Q: The target is a type II toxin-antitoxin system HicB family antitoxin from Aerococcus.

Target sequence: MKKSYPALFYFDKEFDGYFISFPDLNDGATQGESISDALYMASEYLGIVLGDALESNKKIPQPSNINDLSLVENYPYKEDINWQDDYDMEKSFISMVVTDVSEYLNLDELVDVTVSIPVWAESLAEGDGFDLSKLLTEAISNKHSNI

Starting minibinder: SRIIKNMKKLAAVLTMMLMRELGMTLLGIYPDGDDTIAFADKDGYRYKLRVRQISDAPPPEMELEILSIERR

Folding the sequences together gives this model.
């Protein structure tokens, strides 16, 4: 179950690394040391937070359009006057972050659910080797995320 | 070097310092009202924590509540 959200990556001159903010996740934040590490840490943070929200039956916010975001306008602490002095804006950037939320969900607690599907659908699933439980779980999660 | 004028930023900074003092690997934070929610790893466990400042005394006193613990 892959999800993608834009994130703001600020290069902190004193820390010599990235401060990372997700505007769609209530300005949730993480850190990274290099571009590669920051992208990895952002993906892990996104998976943890979305996984926690799903397991807590919480609403999943829709991702912003990355083209509507600005490092200056969407900085989470804009009332910290002169905040730009802390960052190297030329090294700072905006990127989409992808994660697989299924890697952060508890799959050990299962329940049995009985459903009826058309014979042709069952035949396709058997022929193609589909895991019906996995497909149903992903469909439910995707439907919840689009509300 | 600068005076932090944003209470949300101050809460984030104090939470990061607290995680370091506890020897935890901070995965990230987000605000929840006046509190800060943190995700951090230690000794093979992943913690979800609520962190709140309860005193302005130097050093500031922080209250920490464990909301959940999961194996990593």
């Amino acid at each position: 179950m892959k999800k993608s959200y834009p994130a703001l990556f600020y290069f902190d001159k004193e820390f010599d690394g990235y401060f990372i903010s997700f505007p769609d996740l209530n300005d949730g934040a993480t850190q990274g040391e290099s571009i590669s590490d920051a992208l990895y840490m952002a993906s892990e943070y996104l998976g943890i937070v979305l996984g926690d929200a799903l397991e807590s039956n919480k609403k999943i916010p829709q991702p912003s359009n990355i083209n509507d975001l600005s490092l200056v306008e969407n900085y989470p602490y804009k009332e910290d006057i002169n905040w730009q002095d802390d960052y190297d804006m030329e090294k700072s950037f905006i990127s989409m972050v992808v994660t697989d939320v299924s890697e952060y969900l508890n799959l050990d607690e299962l329940v049995d659910v009985t459903v009826s599907i058309p014979v042709w659908a069952e035949s396709l699933a058997e022929g193609d080797g589909f895991d019906l439980s996995k497909l149903l779980t992903e469909a439910i999660s995707n439907k919840h995320s689009n509300i | 070097s600068r005076i932090i004028k944003n209470m949300k930023k101050l809460a984030a900074v104090l939470t990061m310092m607290l995680m370091r003092e506890l020897g935890m690997t901070l995965l990230g934070i987000y605000p929840d009202g006046d509190d800060t929610i943190a995700f951090a790893d230690k000794d093979g466990y992943r913690y979800k924590l609520r962190v709140r400042q309860i005193s302005d005394a130097p050093p500031p006193e922080m209250e920490l509540e464990i909301l959940s613990i999961e194996r990593r």

A: All structures and binding effects here are computed predictions, with no experimental measurements behind them.

Q: What does Ile4→Phe do in the binder?

A: Predicted binding is essentially unchanged. Neither side chain keeps a lasting contact with the target from this loop position, so the starting design remains the incumbent, the best so far and the base for each new variant.

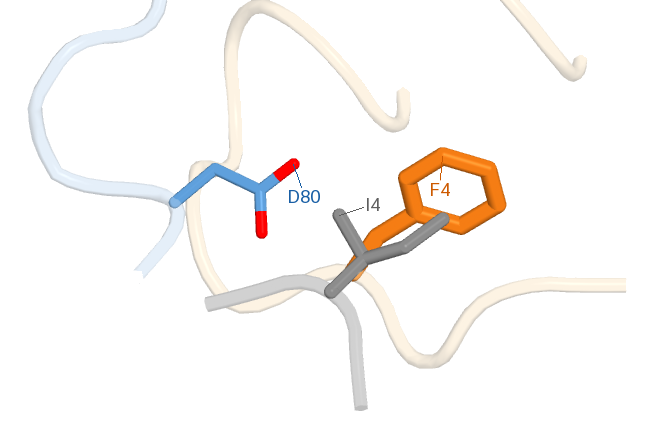
Binder Ile4→Phe with target Asp80, showing the old side chain in gray, the new in orange and the target in blue. Each close-up shows one of several predicted models, with close polar atoms joined by dashes; only those that persist from model to model count as bonds in the text.

Q: What about Tyr30→Ser, in the binder's first strand?

A: It ranks far lower. Tyrosine only grazes target Leu25, Gly28, Tyr45 and Asp52, yet with serine the binder cannot be placed reliably. The ring may matter more than those light contacts suggest.

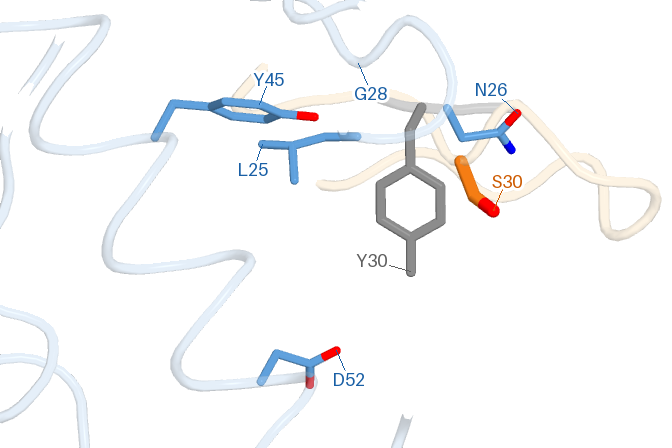
Binder Tyr30→Ser, overlaid on the incumbent's pose, with target Leu25, Asn26, Gly28, Tyr45 and Asp52.

Q: And Ala12→Thr, in the binder's helix?

A: Predicted affinity decreases. Alanine brushes target Tyr77, whereas threonine hydrogen-bonds to it. Binder Arg2 also gains a salt bridge to target Asp80, and binder Met16 meets target Gln31. These gains don't explain the loss; perhaps the beta-branched threonine suits the helix less well.

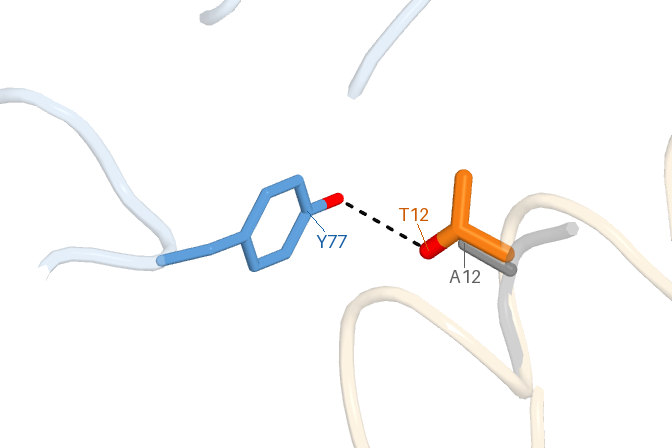
Binder Ala12→Thr with target Tyr77.

Q: How does the binder fare with Ile4→Val?

A: It ranks about level with the incumbent. Valine, like isoleucine, has no stable target partner here. Elsewhere, binder Phe39 picks up packing against target Val49, without evident benefit.

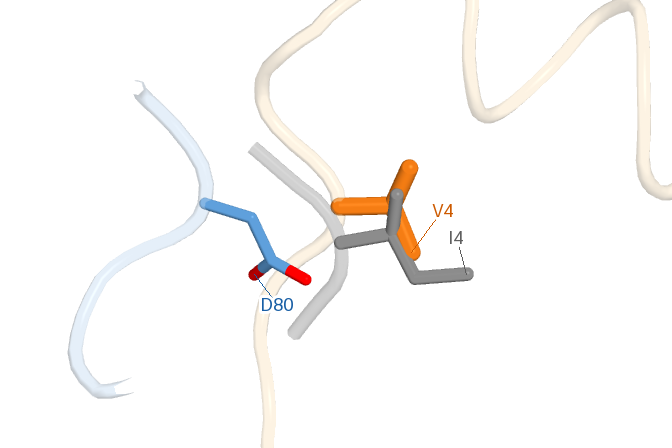
Binder Ile4→Val with target Asp80.

Q: What happens with binder Tyr30→Arg?

A: Predicted binding is much weaker. Tyrosine's light contacts give way to an uncertain binding arrangement. Arginine could in principle pair with nearby target Asp52, but a flexible, charged chain appears to be no substitute for the ring.

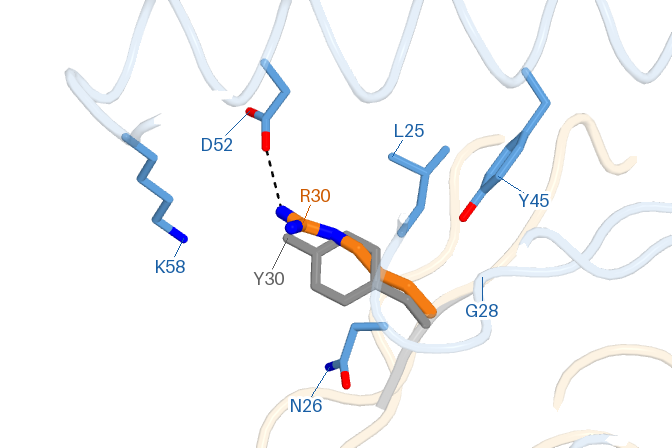
Binder Tyr30→Arg with target Leu25, Asn26, Gly28, Tyr45, Asp52 and Lys58.

Q: What about Gly28→Ile, on the same binder strand?

A: This variant underperforms badly in silico. Glycine lies just within reach of target Ala29, Thr30 and Tyr45, and isoleucine yields no dependable model of the complex. The flanking binder residues hydrogen-bond to the target through their backbones, so a bulky side chain probably blocks the close approach they need.

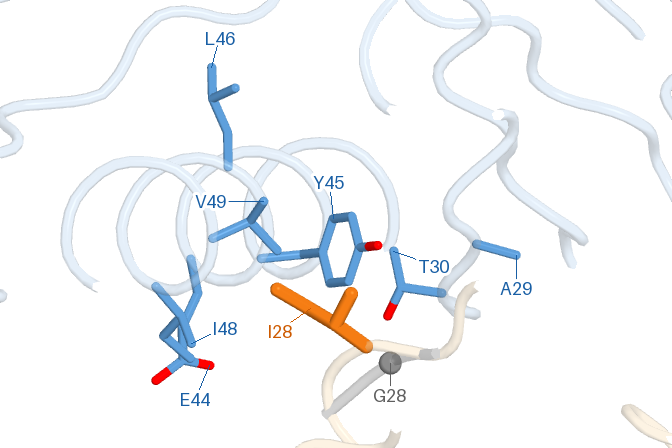
Binder Gly28→Ile, overlaid on the incumbent's pose, with target residues including Ala29, Thr30, Tyr45 and Ile48.

Q: How does Lys9→Ile in the binder's helix compare?

A: It is roughly equal by the score and is not kept. Isoleucine still rests against target Tyr77 but gives up lysine's salt bridges to target Asp80 and Asp86. Shifts elsewhere may compensate: binder Arg2 pairs with target Asp12, and binder Tyr30 settles against target Leu25 and Asn26, although binder Pro31 loses its packing on that asparagine.

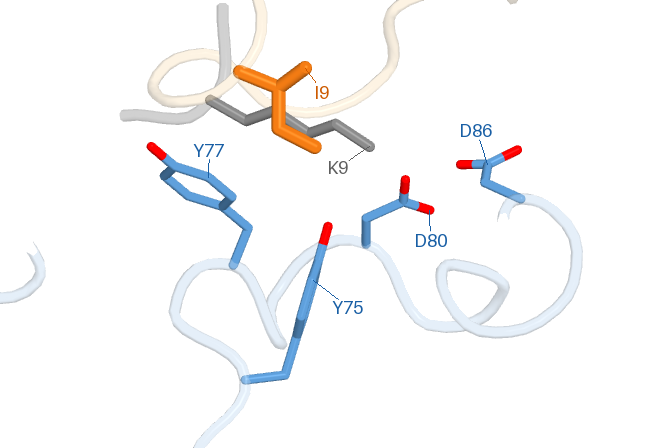
Binder Lys9→Ile with target Tyr75, Tyr77, Asp80 and Asp86.

Q: And Phe39→Lys, in the binder's second strand?

A: Predicted affinity decreases sharply. Phenylalanine lies against Ile48 and Asp52 on a target helix, while the lysine variant has no trustworthy placement. Covering the nonpolar isoleucine likely matters more than offering the aspartate an opposite charge.

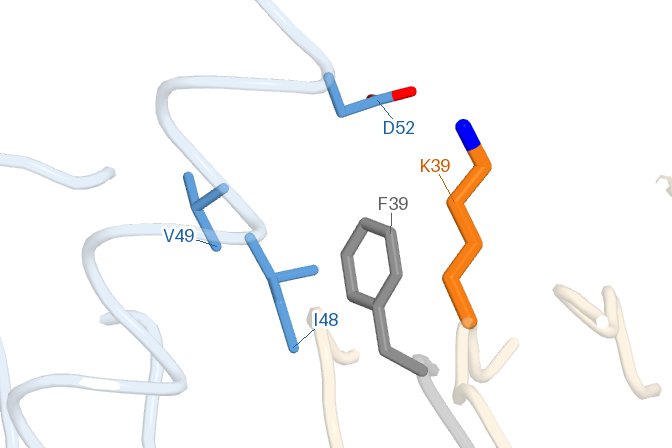
Binder Phe39→Lys with target Ile48, Val49 and Asp52.

Q: What does binder Tyr30→Leu do?

A: It is far inferior by the score. Tyrosine skims the target around Leu25 and Tyr45, but with leucine the docking becomes uncertain. Since small, charged and aliphatic replacements all fare poorly, the position seems to need something particular to tyrosine, perhaps its flat ring or the hydroxyl at its tip.

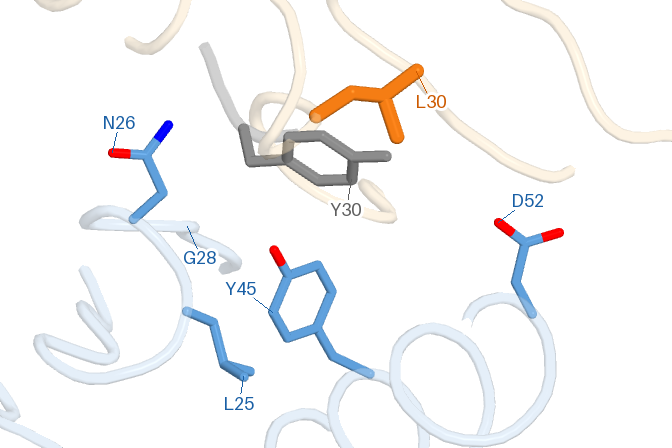
Binder Tyr30→Leu with target Leu25, Asn26, Gly28, Tyr45 and Asp52.

Q: What about Ile29→Gln, in the binder's first strand?

A: Predicted binding is stronger, and this variant becomes the incumbent. Either residue pairs backbone to backbone with target Ala29 and uses its backbone to hydrogen-bond to target Tyr45. New packing appears elsewhere, between binder Asn6 and target Tyr77 and between binder Phe39 and target Val49. The effect may be indirect, as glutamine's own contacts don't explain it.

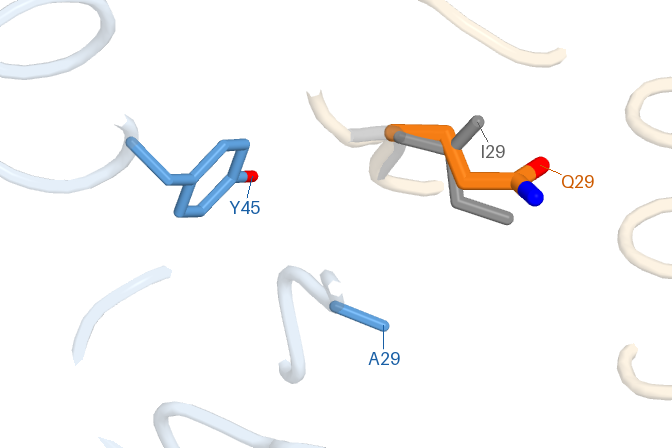
Binder Ile29→Gln with target Ala29 and Tyr45.

Q: With Gln29 in place, what does Pro31→Ile do further along that binder strand?

A: The variant ranks lower. Proline's backbone hydrogen bond to target Asn26 becomes a backbone-to-backbone bond with isoleucine, and binder Tyr30 now leans on that asparagine. Nothing there accounts for the drop, though proline's rigidity may help shape this part of the strand.

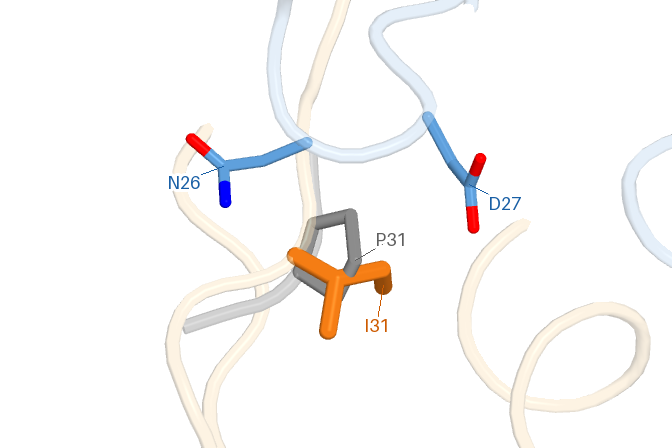
Binder Pro31→Ile with target Asn26 and Asp27.

Q: And Glu70→Arg, in the binder's fourth strand?

A: It outperforms the incumbent in silico and is carried forward with Gln29. Glutamate sits near another negative charge, target Glu55. Arginine forms a salt bridge with that residue and hydrogen-bonds to the backbone of target Tyr104. Turning repulsion into attraction is the likely benefit.

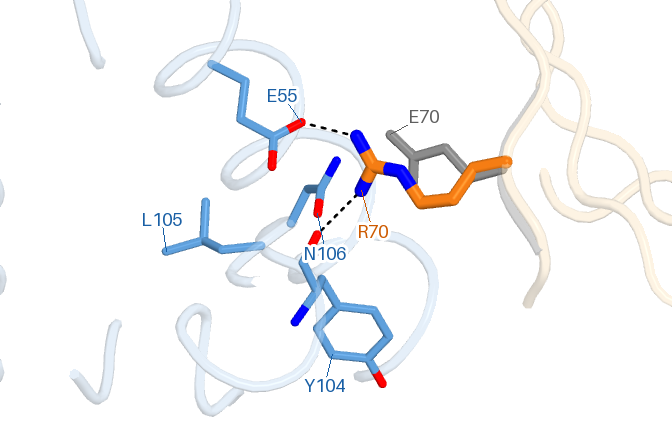
Binder Glu70→Arg with target Glu55, Tyr104, Leu105 and Asn106.

Q: What happens with Asn6→Asp, in the loop before the binder's helix?

A: Predicted affinity increases, so Asp6 joins the incumbent. Asparagine rests against target Tyr77; aspartate keeps that contact, extends to target Glu79 and Asp80, and hydrogen-bonds to the backbone of target Lys78 and Glu79. A carboxylate is a good acceptor for backbone NH groups, which may outweigh the nearby negative charge of Glu79.

Its neighbors engage further too. Binder Arg2 gains a salt bridge to target Asp80 and a hydrogen bond to the backbone of target Ile81, while binder Lys8 bonds to the backbone of target Pro76.

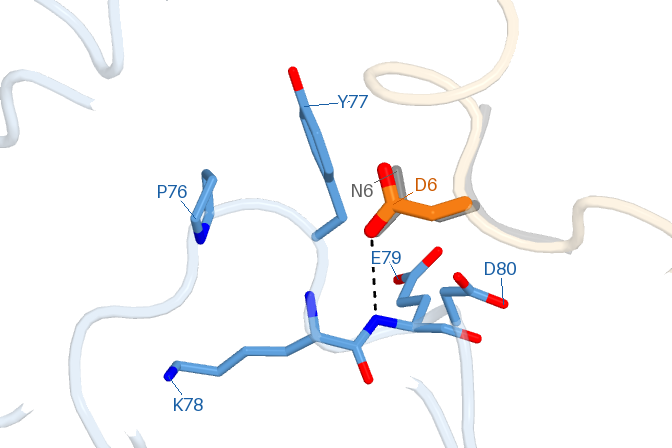
Binder Asn6→Asp with target Pro76, Tyr77, Lys78, Glu79 and Asp80.

Q: How does Lys9→Ile fare on this incumbent?

A: Here predicted binding is much weaker, and lysine stays. As before, isoleucine keeps contact with target Tyr77 and forfeits the salt bridges to target Asp80 and Asp86. Now, however, hydrogen bonds to the target's backbone also vanish, from binder Asp6 to Lys78 and Glu79 and from binder Arg2 to Ile81. Lysine's positive charge may help Asp6 sit against this acidic loop. A swap tolerated in one background can be costly in another.

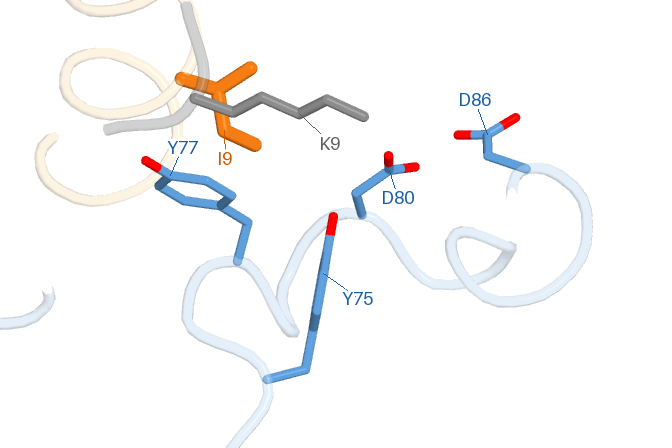
Binder Lys9→Ile with target Tyr75, Tyr77, Asp80 and Asp86.

Q: What about its neighbor in the binder's helix, Lys8→Tyr?

A: The ranking hardly moves, and the incumbent stands. Tyrosine preserves the packing against target Tyr77 but loses the salt bridge to target Asp27 and the hydrogen bond to the backbone of target Pro76. Those polar contacts may contribute little, or the ring may make up for them.

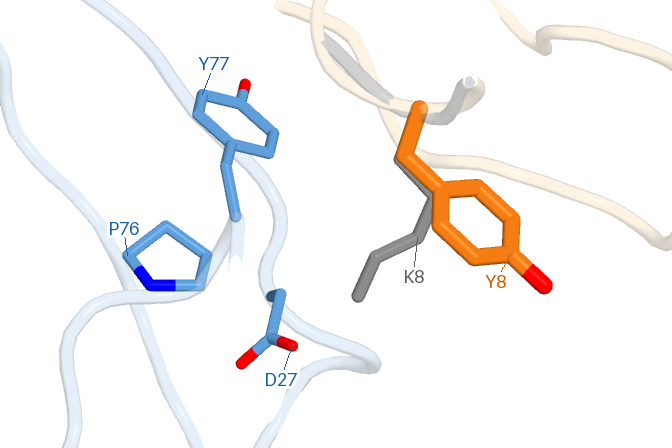
Binder Lys8→Tyr with target Asp27, Pro76 and Tyr77.

Q: And Phe39→Tyr in the binder?

A: Predicted affinity holds about steady, so phenylalanine stays. Either ring covers target Ile48, Val49 and Asp52, and tyrosine's added hydrogen bond to Asp52 brings no clear advantage. Together with the lysine result, this suggests that ring packing is what counts.

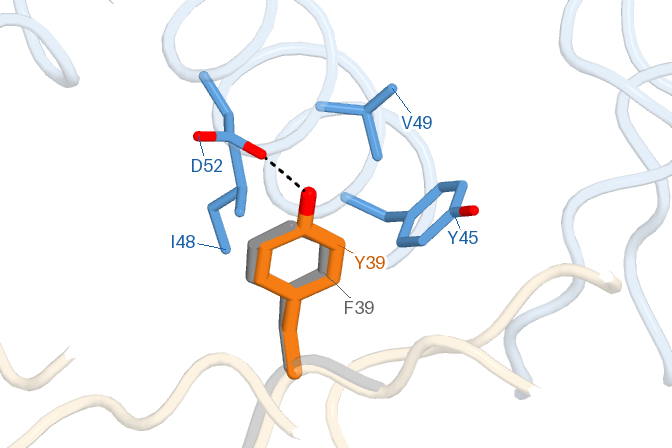
Binder Phe39→Tyr with target Tyr45, Ile48, Val49 and Asp52.

Q: Which design ranks highest overall?

A: The one combining Ile29→Gln, Glu70→Arg and Asn6→Asp. It ranks far higher than the start, and its interface is predicted with confidence.

Final sequence: SRIIKDMKKLAAVLTMMLMRELGMTLLGQYPDGDDTIAFADKDGYRYKLRVRQISDAPPPEMELEILSIRRR

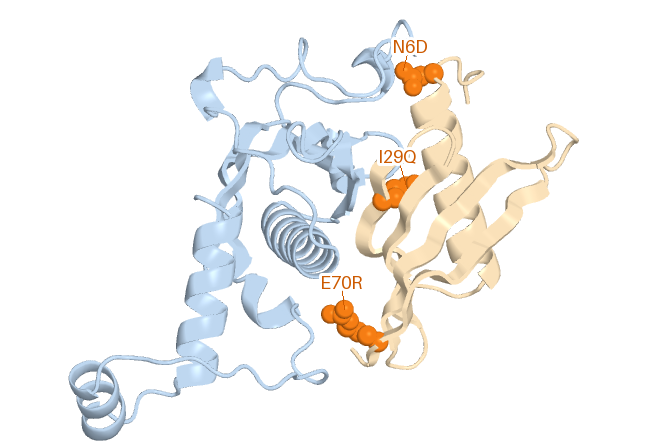
The final complex, with the target in pale blue, the binder in pale orange and the changed binder side chains Asp6, Gln29 and Arg70 as orange spheres.

Q: What does this target want from a binder?

A: The predictions favor a closely fitting binder strand, with the backbones of Leu27, Gln29 and Pro31 hydrogen-bonding to target Thr30, Ala29 and Asn26, respectively. Along it, they prefer glycine at 28, tyrosine at 30, and glutamine at 29 and proline at 31 over isoleucine.

Against the target's helix, they favor an aromatic ring at binder position 39, covering target Ile48 and Val49. Positive side chains meet the acids around it: binder Arg70 pairs with target Glu55, while binder Arg46 and Lys48, neither of them varied, pair with target Glu44 and Asp52.

At the target's acidic loop, they favor binder Asp6 accepting backbone hydrogen bonds, with binder Lys9 and Arg2 bridging to target Asp80 and Asp86. Binder positions 4 and 8 tolerate the swaps tried.

In the binder, the predictions argue against bulk at 28, serine, arginine or leucine at 30, lysine at 39, threonine at 12, a negative charge at 70, and trading Lys9 for isoleucine once the network around Asp6 is in place.